The target is the probable chemoreceptor glutamine deamidase CheD, from bacteria.

Target sequence: MPPGIVHTILGSCVAVCLYDPKNKMGGINHYMLPFWNGQGLPSPKYGNIAIEKLYEKLLQNGAEKSKIVSKVFGGGEVIQNMHSHFNIGQRNILVAKELLSELKVPILAQSTGGNLGRKIIFNSGTGEVVQRYVQQSIT

Starting minibinder sequence: NMSVEEIIKEIKKYLKKLLDFLNKHVDEGGFKTEEQRKEFEEYYEKLRKLYKIFEEKGAEDQLEWLPSEIESFEEILN

Structure prediction before any mutation:
Amino acid sequence: MPPGIVHTILGSCVAVCLYDPKNKMGGINHYMLPFWNGQGLPSPKYGNIAIEKLYEKLLQNGAEKSKIVSKVFGGGEVIQNMHSHFNIGQRNILVAKELLSELKVPILAQSTGGNLGRKIIFNSGTGEVVQRYVQQSIT
Amino acid sequence: NMSVEEIIKEIKKYLKKLLDFLNKHVDEGGFKTEEQRKEFEEYYEKLRKLYKIFEEKGAEDQLEWLPSEIESFEEILN
């Protein structure tokens, strides 16, 4: 992948950044649905599929498996006092942590959950992420 | 004729319906019935139209994350 700057704004979506510091290549995805359970068609809109496809793409492009690290952002509760005790953002965060652990990819930094949206800027050539919060959730 | 505040209340209504729908059905691997898909699509279309009015009034910076959420809902329908 050519190096680049990616801007994204996250509400309840989670973004996973992967980076190989040895080969100086990275990528970012985002997803709103946590887990594909095998029913229907697989799609990168599901967290487990999105993360696996990003990881595979880095390896195909020459990333070294043992060098890949990650950073995780998002999963905010942008509308407070939802009916469910588990919200979609929290489920998206859990999928990222579980799958990255299974892939043996360490999480070097994270900013997840809370009640605010996030604007992030990812540099795929350096692995650097800059974040700031954007406005309060809707009450 | 809606004020920005009234539009935000309507946005909240349909955004809650969409997110609550996802929270209830997230483990089902997609829409199980055409009725579920139509219900989700109806809420999405209402939200999308409200957002257009919100944007026309120049208020989009008050909910900077909202277009990203709407894009994600559109992706779920496809």

All structures and outcomes here are computed predictions, not laboratory measurements.

## Design 1: position 28

Glu28Gln is predicted to bind about as well as the starting design, which remains the baseline. In the binder's first helix, Glu28 only grazes target Asn37 and Gln39, and glutamine finds no lasting contact. The charge here appears to contribute little.

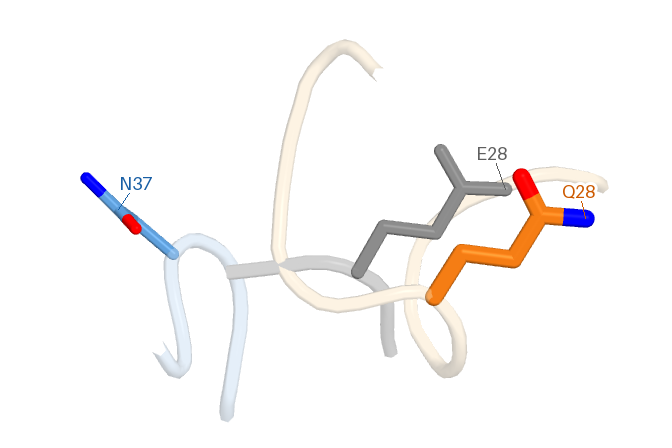
Glu28Gln beside target Asn37, with the old side chain in gray, the new one in orange and the target in blue. Only one of the repeated predictions is pictured each time, with dashes for its possible hydrogen bonds; a bond that most other predictions lack is treated as absent in the text.

## Design 2: positions 22, 63 and 76

With Leu22Met/Leu63Lys/Ile76Pro, the design is predicted to bind far worse. Met22 still meets target Met32 and Leu33 and adds Ile88, but loop residue 63 gives up target Ile138. In the third helix, position 76 loses its packing against target Met32 and Leu33 and its backbone hydrogen bond to Lys45, and the binder shifts. Proline may distort the helix, although the three mutations cannot be separated.

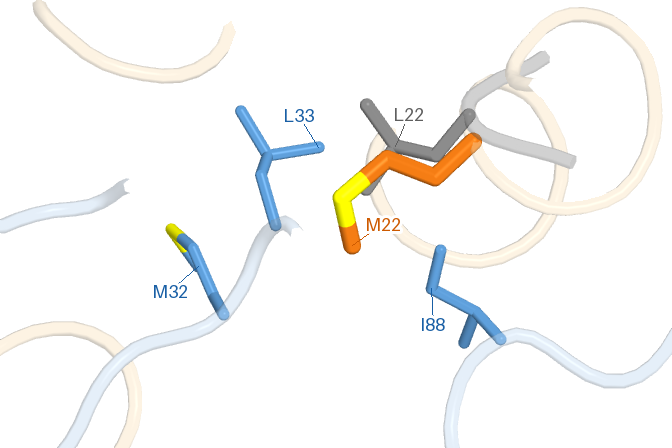
Leu22Met with target Met32, Leu33 and Ile88.

## Design 3: positions 65, 68 and 69

Trp65Ser/Ser68Tyr/Glu69Tyr, all in the third helix, is predicted to bind far worse. In the baseline, Trp65 lies against target Val78, Gln135 and Ile138, Ser68 hydrogen-bonds to the backbone of target Ile9, and Glu69 to target Ser12. The mutant cannot be placed reliably, so its contacts are unknown. Removing one large ring while crowding in two others plausibly spoils the fit.

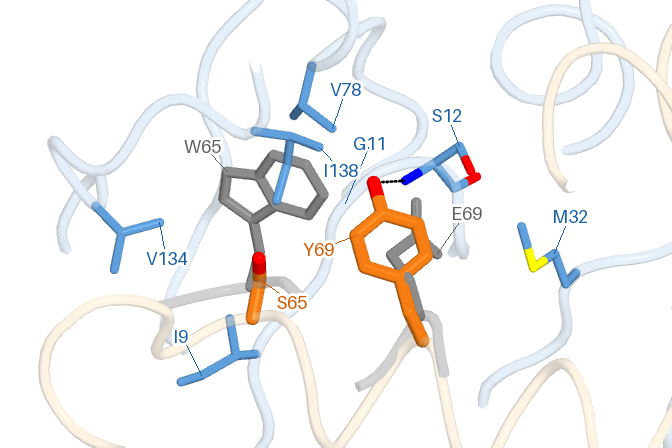
Glu69Tyr and Trp65Ser among target residues including Ser12, Met32, Val78 and Ile138.

## Design 4: positions 16 and 28

Lys16Met/Glu28His leaves predicted binding about the same. First-helix residue 16 trades target Met82 for Ile79, one nonpolar partner for another, while His28 stays as peripheral as glutamate. Binder Glu69 also loses touch with target Gly11.

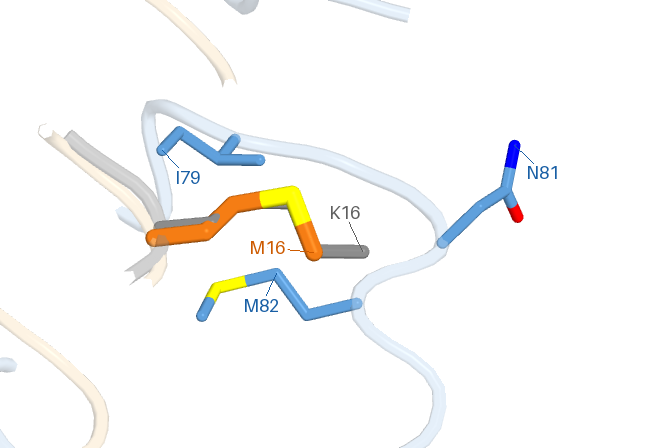
Lys16Met near target Ile79, Asn81 and Met82.

## Design 5: positions 23 and 69

Asn23Asp/Glu69Asp is predicted to bind worse. In the first helix, Asp23 keeps the hydrogen bond to the backbone of target Ile88 and gains a salt bridge with Arg91, but stops packing against Asn87. The shorter Asp69 retains its contacts with target Gly11, Ser12 and Met32. These contacts do not clearly explain the decline, and an added salt bridge is evidently no guarantee of improvement.

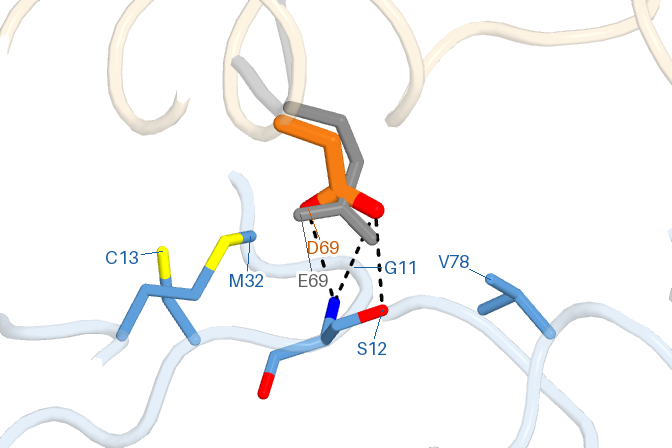
Glu69Asp with target Gly11, Ser12, Cys13, Met32 and Val78.

## Design 6: positions 19 and 76

Leu19Tyr/Ile76Val is predicted to bind better and becomes the baseline. In the first helix, Leu19 touches target Ile79 and Met82, whereas tyrosine keeps Ile79 and reaches Ser12 and Ile88. The smaller Val76 releases target Met32 but holds Leu33 and the backbone bond to Lys45. Binder Asn23 and Ser68 gain packing against target Phe86 and Ile9, respectively. The aromatic ring may fill this largely nonpolar patch better, but neither mutation is tested alone.

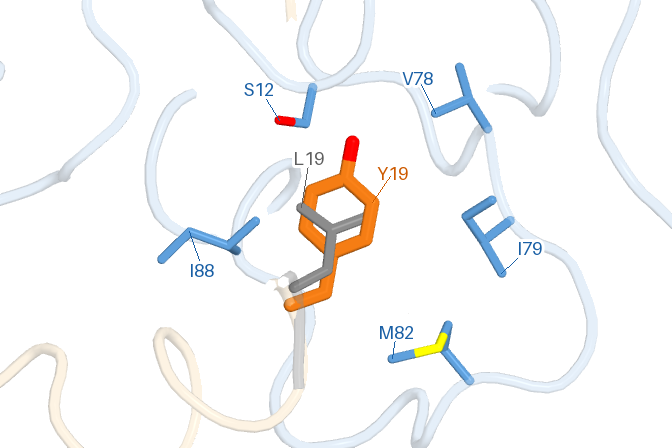
Leu19Tyr among target Ser12, Val78, Ile79, Met82 and Ile88.

## Design 7: position 28

Predicted binding is essentially unchanged by Glu28Ser, so the baseline stays. Faint contact with target Asn37 and Gln39 gives way to a backbone hydrogen bond to Asn37, while binder Asn23 loses target Phe86.

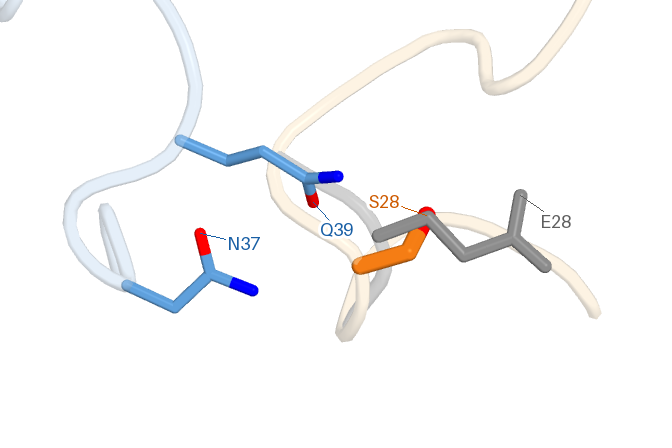
Glu28Ser beside target Asn37 and Gln39.

## Design 8: position 20

Asp20Ala is predicted to bind much like the baseline and is not kept. Either side chain merely brushes target Met82 from the first helix, which suggests the acid does little in this setting.

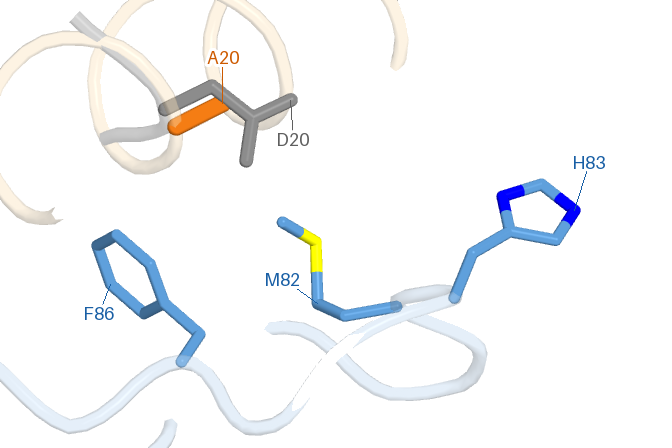
Asp20Ala near target Met82, His83 and Phe86.

## Design 9: positions 8, 11 and 15

The design carrying Ile8Lys/Ile11Gln/Leu15Glu is predicted to bind far worse. Both first-helix isoleucines lightly touch target Ile138; Lys8 stays marginal and Gln11 loses the contact. Glu15 puts a charge against target Ile79 in place of leucine. Farther away, binder Leu22 loses target Leu33, and binder Glu69 loses target Gly11 and its bond to the Ser12 backbone. Making three hydrophobic positions polar may harm both the interface and the binder's own packing.

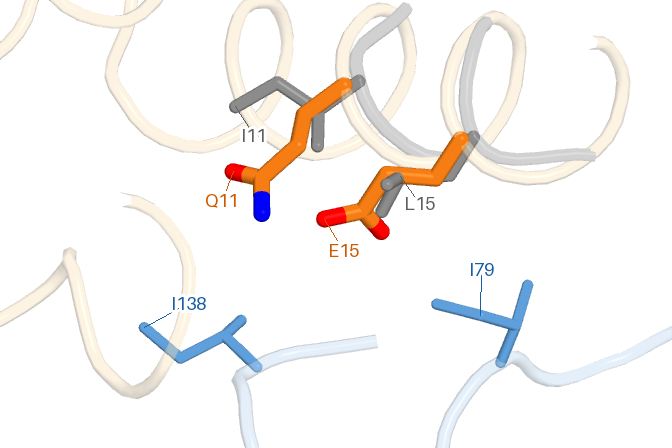
Leu15Glu and Ile11Gln with target Ile79 and Ile138.

## Design 10: positions 27, 72 and 73

Asp27Gln/Ser72Gln/Phe73Gln is predicted to bind worse. Position 27 swaps its salt bridge with target Arg91 for a hydrogen bond. In the third helix, Gln72 adds contacts with target Cys13 and His30, and Gln73 still meets Met32, but binder Tyr19, Leu22 and Ser68 each lose some packing. The missing charge pair, or a polar amide replacing a ring beside methionine, may outweigh the additions.

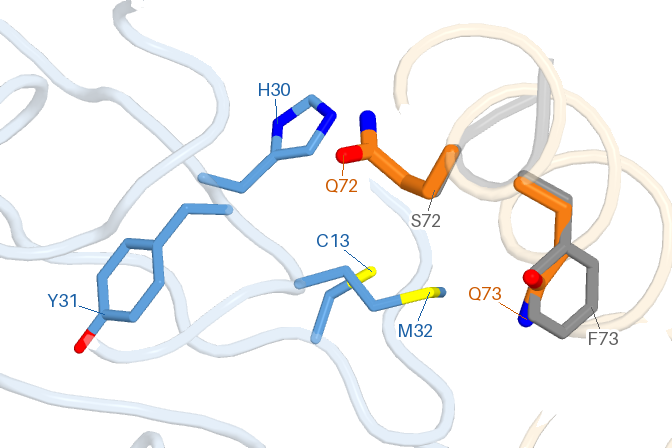
Ser72Gln and Phe73Gln with target Cys13, His30, Tyr31 and Met32.

## Design 11: positions 42, 71 and 76

Glu42Lys/Glu71Asp/Val76Ile makes little difference to predicted binding and is not carried forward. Positions 42 and 71, in the second and third helices, have no stable target contact before or after. Ile76 regains target Met32. Since isoleucine and valine seem interchangeable here, Tyr19 is the likelier source of the gain in design 6.

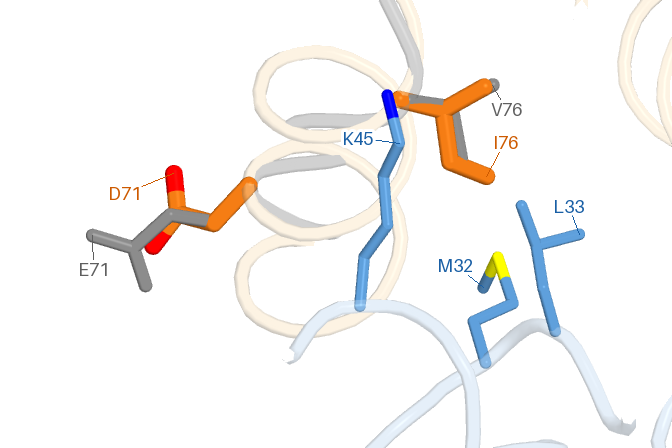
Val76Ile and Glu71Asp, shown with target Met32, Leu33 and Lys45.

## Design 12: position 30

With Gly30Leu alone, the design is predicted to bind better, making it the new baseline. Glycine, in the loop after the first helix, only skims target Tyr46. Leucine rests against target Leu33, which binder Val26 now also touches while leaving target Ile88. Better burial of this hydrophobic spot probably explains the gain, despite a few contacts lost nearby.

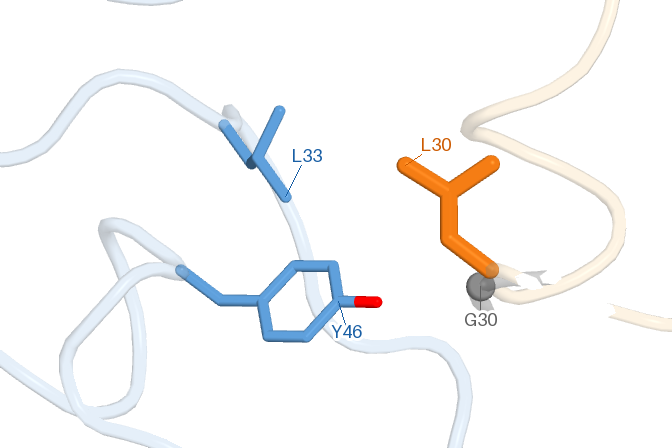
Gly30Leu beside target Leu33 and Tyr46.

## Design 13: position 28

On this baseline, Glu28Gln is predicted to bind no better or worse, and glutamate stays. Glutamine keeps only a glancing contact with target Gln39, dropping Asn37, again consistent with a tolerant edge position.

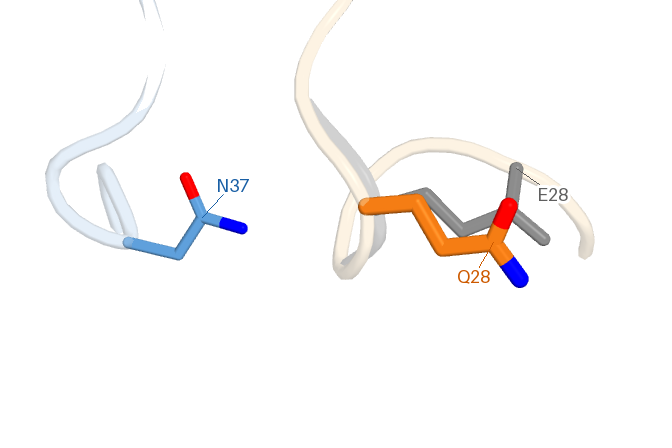
Glu28Gln near target Asn37.

## Design 14: positions 15, 64 and 76

Leu15Phe/Glu64Arg/Val76Ala is predicted to bind worse. Reversing the charge of loop residue 64 removes a salt bridge with target Arg132 and sets arginine near the positive Lys119. Ala76 keeps its backbone bond but no longer reaches target Leu33. Phe15 stays against target Ile79, while binder Tyr19 loses that contact. Any of these could contribute, and new hydrogen bonds elsewhere apparently fail to compensate.

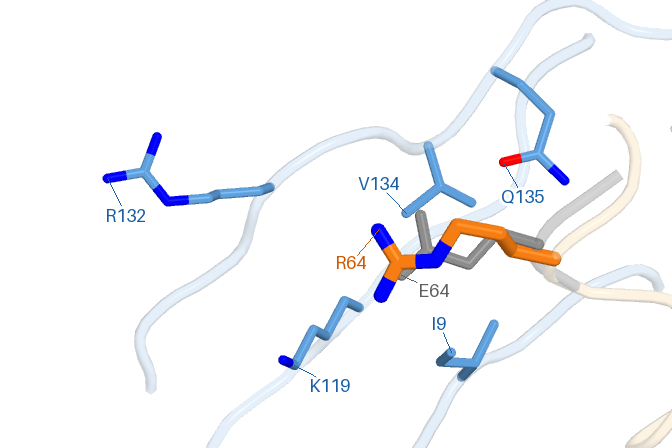
Glu64Arg among target residues including Lys119, Arg132 and Val134.

## Design 15: positions 12, 62 and 64

Predicted binding holds level with Lys12Ser/Gln62Asn/Glu64Thr, so the baseline is unchanged. First-helix Ser12 loses target Ile79 but keeps Ile138 and the hydrogen bond to the Thr139 backbone. Position 62 remains marginal. Thr64 gives up target Arg132 and Val134 for hydrogen bonds and packing with Gln136, which may offset the lost salt bridge.

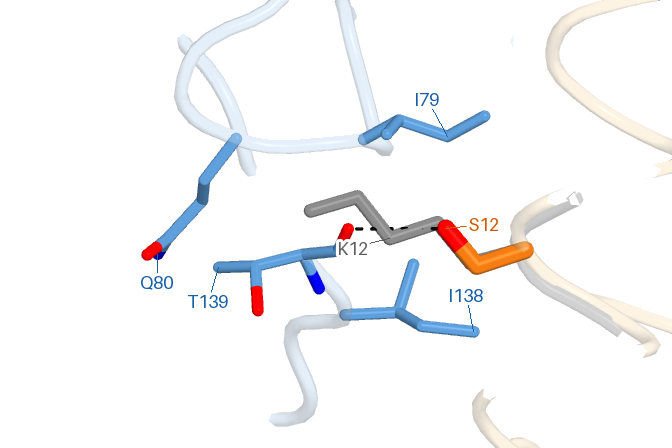
Lys12Ser with target Ile79, Gln80, Ile138 and Thr139.

## Design 16: positions 23, 41 and 69

Asn23Leu/Glu41Lys/Glu69Met is predicted to bind better and is kept. Leu23 loses the hydrogen bond to the backbone of target Ile88 but lies against Ser84 as well as Asn87. Position 41 makes no lasting target contact either way. Met69 gives up glutamate's hydrogen bonds to target Ser12 and only brushes Met32, Val78, Ile79 and His85. Binder Tyr19 now hydrogen-bonds to target Ser12 and touches Ser84. Removing a charge from mostly nonpolar surroundings while tyrosine satisfies the serine may help, but no single mutation can take the credit.

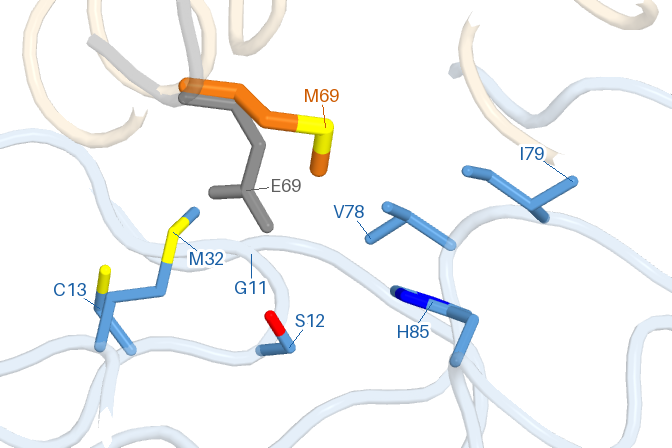
Glu69Met among target residues including Ser12, Met32, Val78, Ile79 and His85.

## The resulting binder

Design 16 is the best overall. It carries Leu19Tyr/Asn23Leu/Gly30Leu/Glu41Lys/Glu69Met/Ile76Val and is predicted to bind far better than the starting design, with a confidently modelled interface.

Final sequence: NMSVEEIIKEIKKYLKKLYDFLLKHVDEGLFKTEEQRKEFKEYYEKLRKLYKIFEEKGAEDQLEWLPSMIESFEEVLN

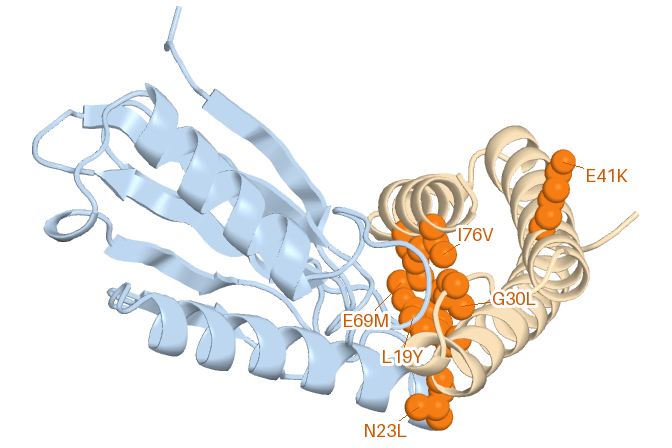
The final complex, with the target in pale blue, the binder in pale orange and the mutated side chains as orange spheres.

## What CheD wants from a binder

The predictions favor hydrophobic cover of two target regions, mainly by the binder's first and third helices. Around target Met32 and Leu33, this comes from binder Leu22, Val26, Leu30, Phe73 and valine or isoleucine at 76. Leu30 is the only gain shown by a single mutation. Around target Val78, Ile79 and Ile138, it comes from binder Ile8, Leu15, Leu63, Trp65 and Tyr19, whose hydroxyl can also reach target Ser12. Nonpolar residues at binder positions 23 and 69 are favored in combination.

Polar contacts complete the modelled interface. Binder Asp27 pairs with target Arg91, and the small binder Ser68 bonds to the backbone of target Ile9. Binder Glu64 pairs with target Arg132, though threonine appears acceptable there. Binder positions 20 and 28 tolerate the substitutions tried.

The predictions disfavor designs that make binder positions 8, 11, 15, 63, 65 or 73 polar, put tyrosines at 68 and 69 or aspartates at 23 and 69, neutralize 27, place a positive charge at 64, or use proline or alanine at 76. Each of these warnings comes from combined mutations, so the cost of any one remains an inference.